# Antibody variants against the peroxisomal protein POX18

Target, oleate-induced peroxisomal protein POX18 from Candida maltosa: SVEVDGFNASPLFKELHEGLADKSKAEEAVKAVNAVIVITLKNKEGKEQSWVLDLKKAGTLAKVDGAAPKGDVQLILKDVDFVKLANNKVNGQKLFMNGKLKVKGNMMKATAIESVFKKLDPRPKL

Starting antibody Fv, numbered sequentially along its heavy (H:) and light (L:) chains: VH: QVQLVQSGAEVKKPGASVKVSCKAFGYTSTFDYVHWVRQAPGQGLEWVGWIYTEFGKTNYAQKFQGRVTMTRDTSISTAYMELSRLRSDDTAVYYCARFHDGYYGRYIWGQGTMVTVSS VL: DIQMTQSPSSVSASVGDRVTIACRASESIDNDLNWYQQRPGKAPQLLIYAASTLESGVPSRFSGSGSGTDFTLTINSLQPEDFATYYCQQVDDVPTTFGGGTKLEIK

The two are predicted to dock like this:
């Protein structure tokens, strides 16, 4: 399962994971993104958790058990800010300029996460 | 053990520039925001800006826009803050600060660099 | 910008006293608040982060509480080394901002 107790992002990761189970959507996302994106979130209790979004080969989303692998890009931010990003309440540039988003690796691939939300998260935005 | 070590005290005349360095030791990650904060004698703390070391991107407080330049040299894990057109009210201790590895909001501070601007 | 209002600006107290320092944010900062102790001529030393989490090596007589906009630092049973200036800092948004400080003096 990609859901982790104590993380507000769990429903989003569930939707992304289910969306990627559709092979056509997974292949389209891989073609569009062509990158491995590692997402590391910290929740309000200080717990840290990573997920790997493999949109380079597999077209999958997996929870990381143990040390996060090296991806093409790693995004590090608070759980609540990731949810705001997914719900279009803030964009990645604003998070970065406010000191709330760390990026390691290929910055050009970091911006692809917002298009992944649009393609694979069917939940209504507020 | 993680720490930030800053360059030594400076005495400058009005109109001059000063460049303060901040070298990081013991960090496992080399990418982060490095913040600069100053404190005038007997006064509180004032944010100057940050540099993000992975890309060299900066964000300056409006008050310092046009007079401050922040740079870094990742090969020696060092960030720099340069303040130009100094005036007497720039006299302050200048601190660098960054988060402890991966922990948002938990700052580790350098020891401070006293910059004195006098005629 | 998020303004931090810290009170009192100074307090006189005796060794053994209990002291409480308040910090109020102009908008919600959740628990993104730090407390610092600063001795003359020294850099600020982190006491508490995330509003209530004690930094390693900080004596248990220090505690922090609050969330949202209202925060408190409490020092139980003051010791001679506790006479210093204390600052709160919000780390929710940029620019990161500080309270005006509270000078704790020996009575």
């Amino acid at each position: 399962s990609v859901e982790v107790d104590g993380f507000n992002a769990s429903p989003l990761f569930k939707e992304l994971h289910e969306g990627l189970a559709d092979k056509s959507k997974a292949e389209e996302a891989v073609k569009a993104v062509n990158a491995v994106i590692v997402i590391t979130l910290k929740n309000k209790e200080g717990k840290e958790q990573s997920w790997v979004l493999d949109l380079k080969k597999a077209g999958t989303l997996a929870k990381v058990d143990g040390a996060a692998p090296k991806g093409d890009v790693q995004l590090i931010l608070k759980d609540v800010d990731f949810v705001k990003l997914a719900n279009n309440k803030v964009n990645g540039q604003k998070l970065f300029m406010n000191g709330k988003l760390k990026v390691k690796g290929n910055m050009m691939k970091a911006t692809a996460i917002e298009s992944v939300f649009k393609k694979l998260d069917p939940r209504p935005k507020l | 053990q993680v720490q930030l070590v800053q360059s030594g005290a400076e005495v400058k005349k009005p109109g001059a520039s000063v460049k303060v360095s901040c070298k990081a030791f013991g960090y496992t990650s080399t990418f982060d925001y490095v913040h600069w904060v100053r404190q005038a004698p007997g006064q509180g703390l004032e944010w100057v800006g940050w540099i993000y070391t992975e890309f060299g991107k900066t964000n300056y407080a409006q008050k310092f826009q046009g007079r401050v330049t922040m740079t870094r040299d990742t090969s020696i894990s060092t960030a720099y803050m340069e303040l130009s057109r100094l005036r007497s009210d720039d006299t302050a201790v200048y601190y660098c600060a960054r988060f402890h590895d991966g922990y948002y909001g938990r700052y580790i501070w350098g020891q401070g660099t006293m910059v004195t601007v006098s005629s | 910008d998020i303004q931090m209002t810290q009170s009192p600006s100074s307090v006189s107290a005796s060794v053994g006293d209990r002291v409480t320092i308040a910090c109020r944010a102009s908008e919600s900062i959740d628990n993104d608040l730090n407390w610092y102790q600063q001795r003359p001529g020294k850099a600020p030393q982190l006491l508490i982060y995330a509003a209530s989490t004690l930094e390693s090596g900080v004596p248990s007589r220090f505690s922090g509480s609050g969330s949202g906009t209202d925060f408190t630092l409490t020092i139980n049973s003051l010791q001679p080394e506790d006479f210093a200036t204390y600052y709160c800092q919000q780390v929710d948004d940029v620019p990161t901002t500080f309270g005006g400080g509270t000078k704790l003096e020996i009575k």

All structures and outcomes here were predicted by computation, and none was measured.

## Candidate 1

The first mutation was H:asparagine 59 to glutamine, in CDR-H2. The asparagine lay against the target's Met97 (target residues carry no prefix) and hydrogen-bonded to its backbone. The change seemed to hurt predicted binding, so the starting design remained the incumbent. Glutamine kept the packing but lost the bond, perhaps because its longer side chain left a polar amide poorly placed.

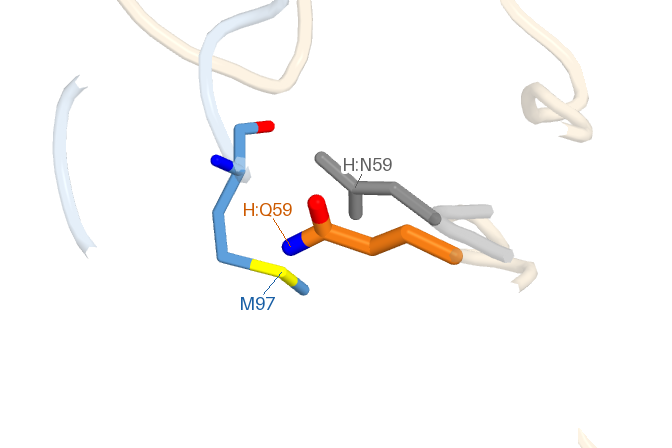
H:asparagine 59 to glutamine beside Met97, with the old side chain gray, the new one orange and the target blue. Throughout, dashed lines are the polar contacts of just the one model drawn; the discussion ignores those that don't recur across predictions.

## Candidate 2

In CDR-H2, H:lysine 57, which touched Phe96 and Met97, was changed to phenylalanine. This candidate underperformed the incumbent in the prediction. The ring reached Phe96 and Met107 but left Met97, and H:Asn59 lost its hydrogen bond, suggesting a looser hold on that target helix.

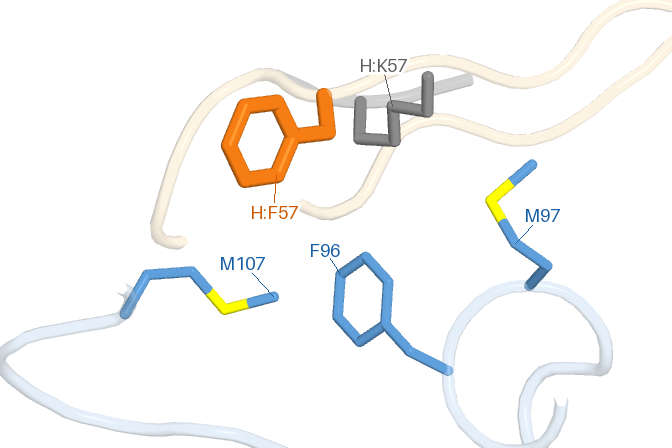
H:lysine 57 to phenylalanine, with Phe96, Met97 and Met107.

## Candidate 3

Mutating L:aspartate 93 to asparagine altered a CDR-L3 residue hydrogen-bonded to Asn98. Predicted binding stayed put, and the mutation was not kept. The bond survived, so it apparently needed no charge.

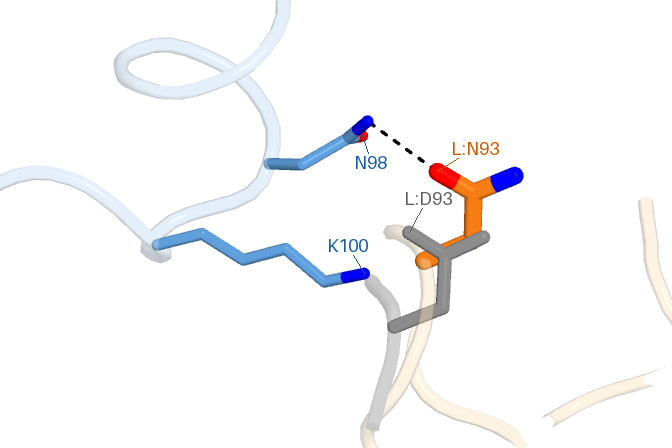
L:aspartate 93 to asparagine, near Asn98 and Lys100.

## Candidate 4

H:aspartate 32 to tyrosine (CDR-H1) accompanied H:tyrosine 52 to tryptophan (CDR-H2). The aspartate formed a salt bridge with Lys102, while H:Tyr52 touched Phe96 and Lys102 and bonded to the Val103 backbone. If tested, the pair would be expected to fall far behind the incumbent. The antibody could no longer be placed reliably on the target. Two larger side chains may have crowded the Lys102 strand, but neither could be blamed alone.

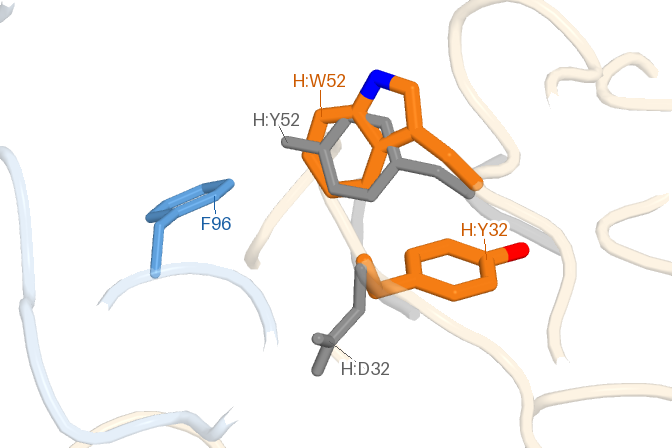
H:tyrosine 52 to tryptophan and H:aspartate 32 to tyrosine near Phe96, with the earlier binder overlaid on the new pose.

## Candidate 5

H:phenylalanine 99 to aspartate (CDR-H3) was paired with L:serine 52 to aspartate (CDR-L2). Neither original residue touched the target consistently. The changes seemed to help predicted binding, and this became the incumbent. Neither aspartate made a steady contact in this model, but salt bridges appeared from L:Asp30 to Lys84, L:Asp32 to Lys100 and L:Asp93 to Lys94. The combined negative charge plausibly suited this lysine-rich surface.

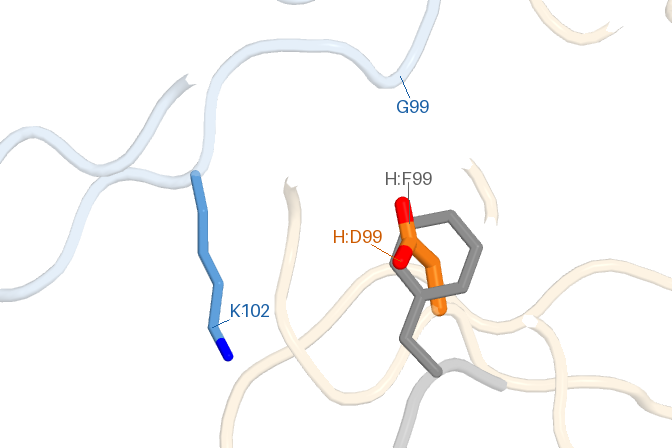
H:phenylalanine 99 to aspartate, with Gly99 and Lys102.

## Candidate 6

CDR-L3 received L:aspartate 93 to glutamine and L:valine 94 to tyrosine. Both original residues bonded to Asn98, and the aspartate also paired with Lys94. The modelled pair underperformed the incumbent. Tyrosine preserved valine's contacts, but glutamine lost Lys94 and only grazed Asn98. H:Trp50 also lost its Phe96 packing and Met97 bond, so the cost may have included disturbed neighbors.

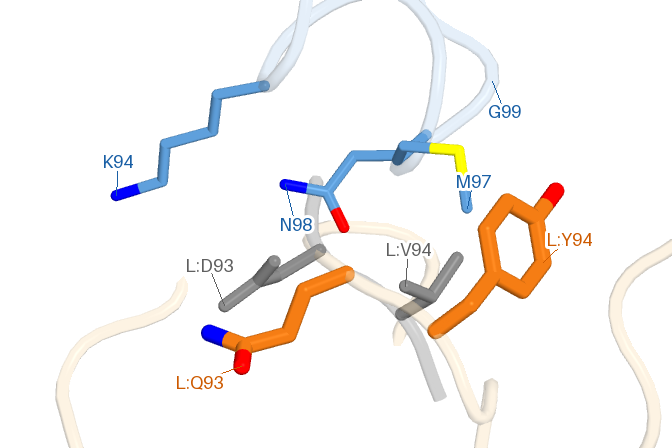
L:valine 94 to tyrosine and L:aspartate 93 to glutamine, with Lys94, Met97 and Asn98.

## Candidate 7

H:phenylalanine 31 to alanine removed a CDR-H1 ring resting on Lys104. Predicted binding went up slightly, and the mutation was carried forward. Alanine still touched Lys104, suggesting that the ring was unnecessary, although the contacts did not explain the gain.

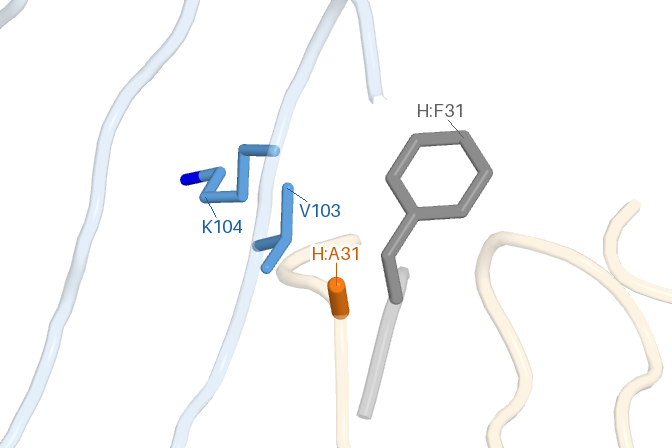
H:phenylalanine 31 to alanine, beside Val103 and Lys104.

## Candidate 8

H:tyrosine 52 to leucine came with L:aspartate 92 to lysine (CDR-L3). The tyrosine engaged Phe96, Lys102 and Val103, and the aspartate paired with Lys100. In a test, this candidate would be expected to trail the incumbent by a wide margin. Leucine retained only Phe96, the new lysine made backbone bonds but no salt bridge, and H:Tyr33 lost much of its packing. Both the missing ring and charge repulsion could have contributed.

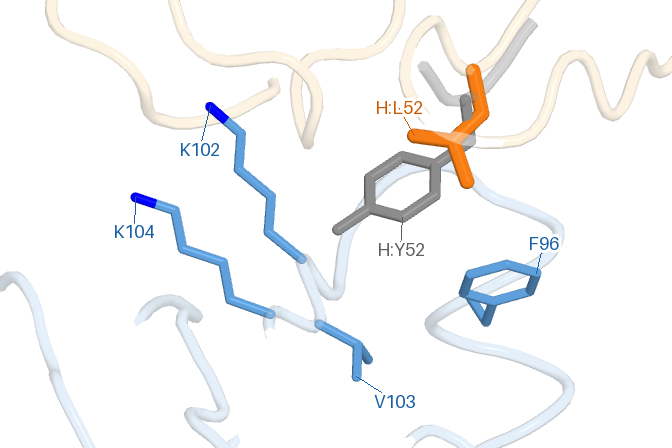
H:tyrosine 52 to leucine, with Phe96, Lys102 and Val103.

## Candidate 9

H:tyrosine 33 to phenylalanine removed a CDR-H1 hydroxyl. The tyrosine nestled against Phe96, Gly99, Leu101 and Lys102, bonding to the backbones of Phe96 and Leu101. The change seemed to do nothing to predicted binding and was set aside. Both bonds vanished while the packing remained, implying that the ring mattered more.

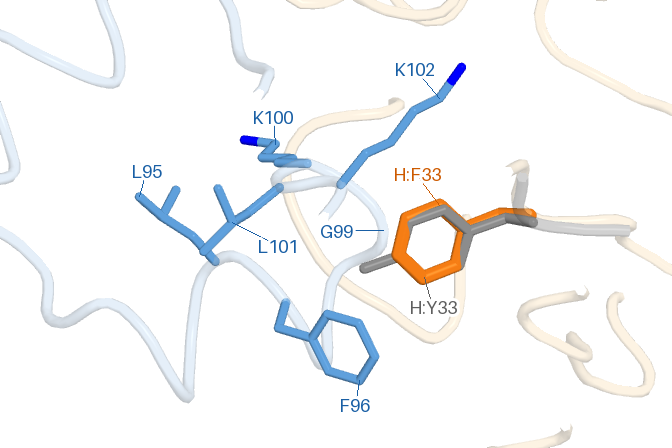
H:tyrosine 33 to phenylalanine, among Phe96, Gly99, Leu101 and Lys102.

## Candidate 10

H:tyrosine 104 to glutamine replaced a CDR-H3 ring that bonded to the Ile76 backbone and touched Ile76, Leu77, Lys78 and Lys102. The candidate matched the incumbent in the prediction and was not adopted. Glutamine touched only Lys42 and Lys78, so the tyrosine's broader contacts apparently brought little net benefit.

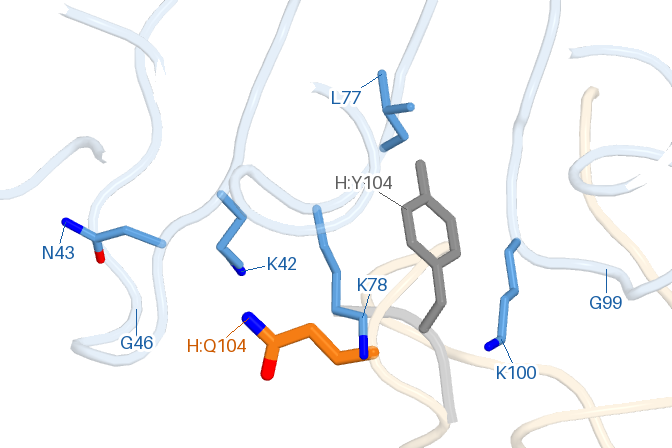
H:tyrosine 104 to glutamine, with Lys42, Leu77 and Lys78.

## Candidate 11

H:glycine 102 to glutamate (CDR-H3) joined L:aspartate 32 to tryptophan (CDR-L1). The glycine merely brushed Lys42 and Lys102, whereas the aspartate formed salt bridges with Lys78 and Lys100. Predicted binding went down. Glutamate made a backbone bond with Lys42, and tryptophan lay against the aspartate's former partners. Trading salt bridges for packing was a likely cost, though neither mutation was tried alone.

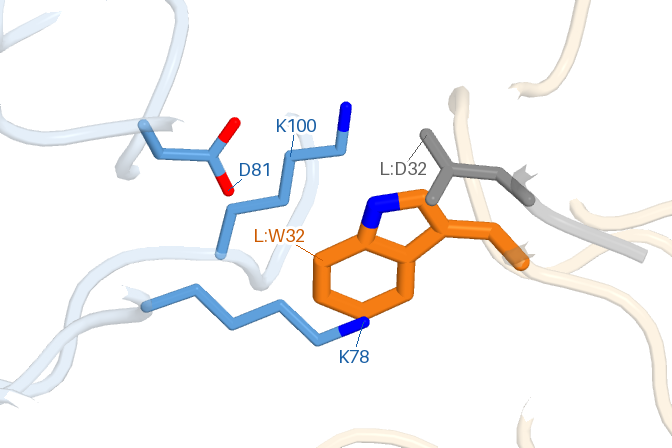
L:aspartate 32 to tryptophan, with Lys78, Asp81 and Lys100.

## Candidate 12

H:tyrosine 104 to proline again removed the ring lying along Ile76, Leu77, Lys78 and Lys102. If tested, it would be expected to come out ahead of the incumbent, which it replaced. Proline touched only Lys78, but H:Tyr103 gained Asn43 and Lys44, and L:Ala50 also reached Lys44. Since glutamine had brought no gain, proline's constrained backbone may have helped position the loop.

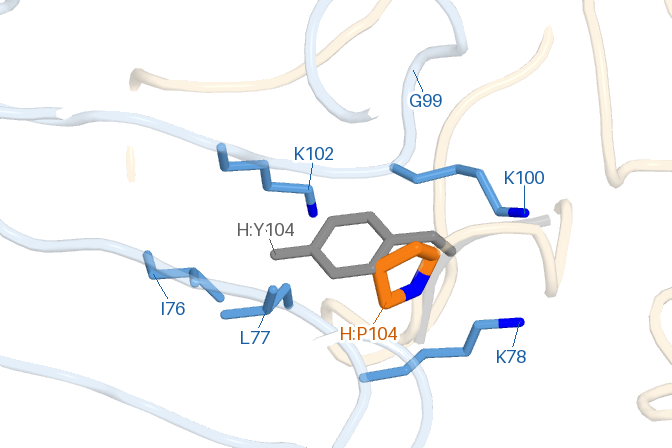
H:tyrosine 104 to proline, with Ile76, Leu77, Lys78 and Lys102.

## Candidate 13

L:valine 94 to leucine enlarged a CDR-L3 residue that met Asn98 through packing and a backbone bond. The change seemed to leave predicted binding unaltered and was dropped. Leucine kept only the packing, which apparently sufficed.

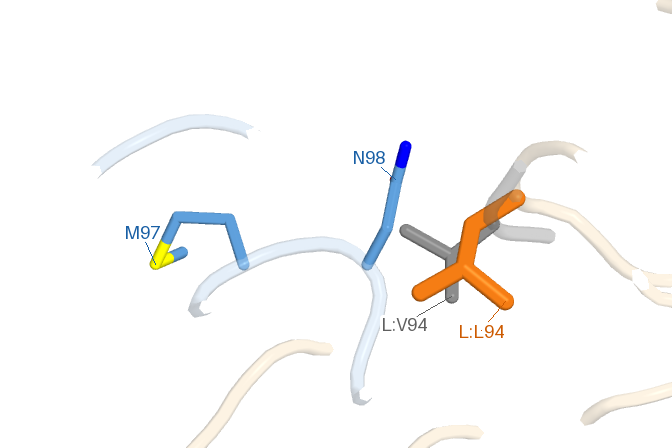
L:valine 94 to leucine, beside Met97 and Asn98.

## Candidate 14

CDR-H2 received H:tryptophan 50 to tyrosine and H:asparagine 59 to leucine. Both original residues touched Met97 and bonded to its backbone, and tryptophan also met Phe96. The modelled pair matched the incumbent without replacing it. Both new residues touched Met97, though only tyrosine bonded to it, and H:Phe55 picked up Phe96. Unlike glutamine earlier, leucine may have offset the lost bond with nonpolar packing, unless the tyrosine compensated.

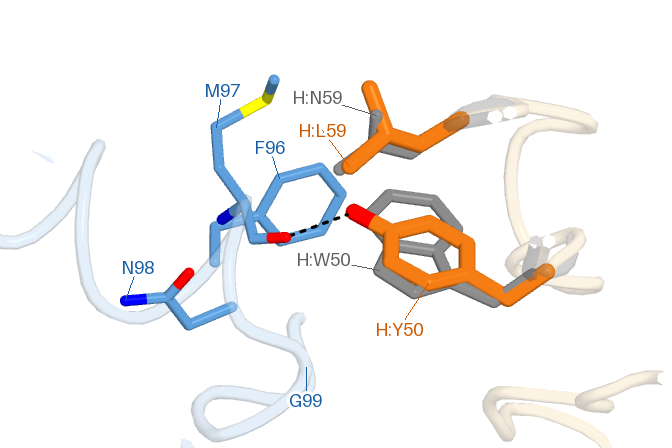
H:tryptophan 50 to tyrosine and H:asparagine 59 to leucine, with Phe96 and Met97.

## Candidate 15

H:serine 29 to aspartate (CDR-H1) accompanied H:aspartate 99 to tryptophan (CDR-H3). The serine bonded to Lys104, and H:Asp99 by now paired with Lys102. Predicted binding held steady, and the incumbent stood. H:Asp29 formed salt bridges with both lysines, while tryptophan bonded to the Gly99 backbone and touched Lys100 and Lys102. These gains perhaps balanced the bridges lost from H:Asp99 and H:Asp32.

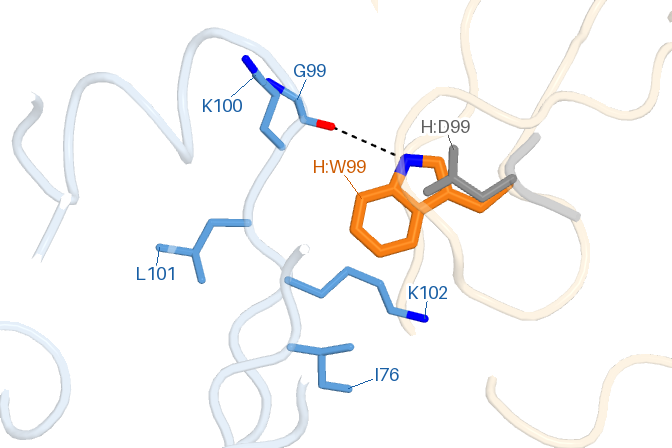
H:aspartate 99 to tryptophan, with Gly99, Lys100 and Lys102.

## Candidate 16

H:tyrosine 33 to phenylalanine recurred, now alongside H:Pro104, with the tyrosine's contacts as in candidate 9. A test would be expected to place it level with the incumbent, and it was not kept. The ring again held its packing without the hydrogen bonds, suggesting a dispensable hydroxyl.

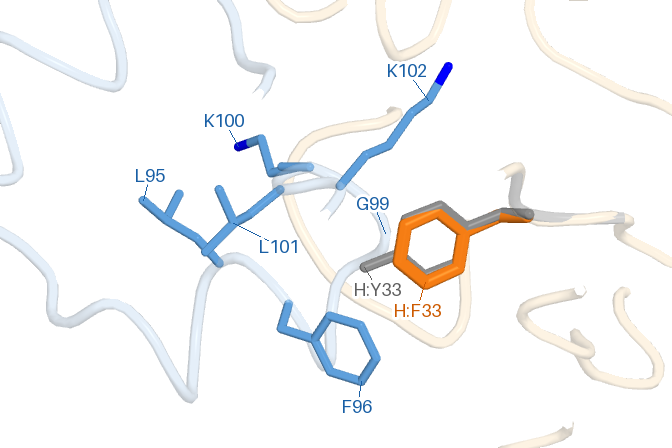
H:tyrosine 33 to phenylalanine, with Phe96, Gly99, Leu101 and Lys102.

## What the predictions favored

The best design was candidate 12: VH: QVQLVQSGAEVKKPGASVKVSCKAFGYTSTADYVHWVRQAPGQGLEWVGWIYTEFGKTNYAQKFQGRVTMTRDTSISTAYMELSRLRSDDTAVYYCARDHDGYPGRYIWGQGTMVTVSS VL: DIQMTQSPSSVSASVGDRVTIACRASESIDNDLNWYQQRPGKAPQLLIYAADTLESGVPSRFSGSGSGTDFTLTINSLQPEDFATYYCQQVDDVPTTFGGGTKLEIK

It carried H:phenylalanine 31 to alanine, H:phenylalanine 99 to aspartate, H:tyrosine 104 to proline and L:serine 52 to aspartate. Its interface was modelled with confidence, and its predicted binding was far better than the starting design's.

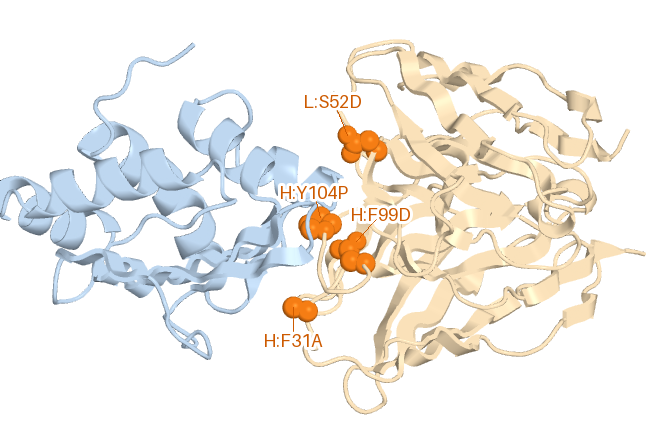
The final complex, with the target pale blue, the binder pale orange and side chains differing from the start as orange spheres.

The predictions favored an aromatic core over Phe96, Met97 and the Lys102 strand, supplied by H:Tyr33, H:Trp50, H:Tyr52 and H:Phe55 and flanked by H:Lys57 and H:Asn59. Phenylalanine served equally at H:33, as did tyrosine at H:50 together with leucine at H:59.

Around that core they favored acids facing the target's lysines: H:Asp32 and H:Asp99 at Lys102, L:Asp30 at Lys84, L:Asp32 at Lys78 and Lys100, L:Asp92 at Lys100, and L:Asp52 at Lys44. Proline was preferred at H:104, and alanine slightly at H:31.

They disfavored phenylalanine at H:57 and glutamine at H:59. On the evidence of paired mutations only, they also argued against glutamine at L:93 with tyrosine at L:94, against giving up the acids at L:32 or L:92, and against replacing H:Tyr52, which was changed in both of the largest predicted losses.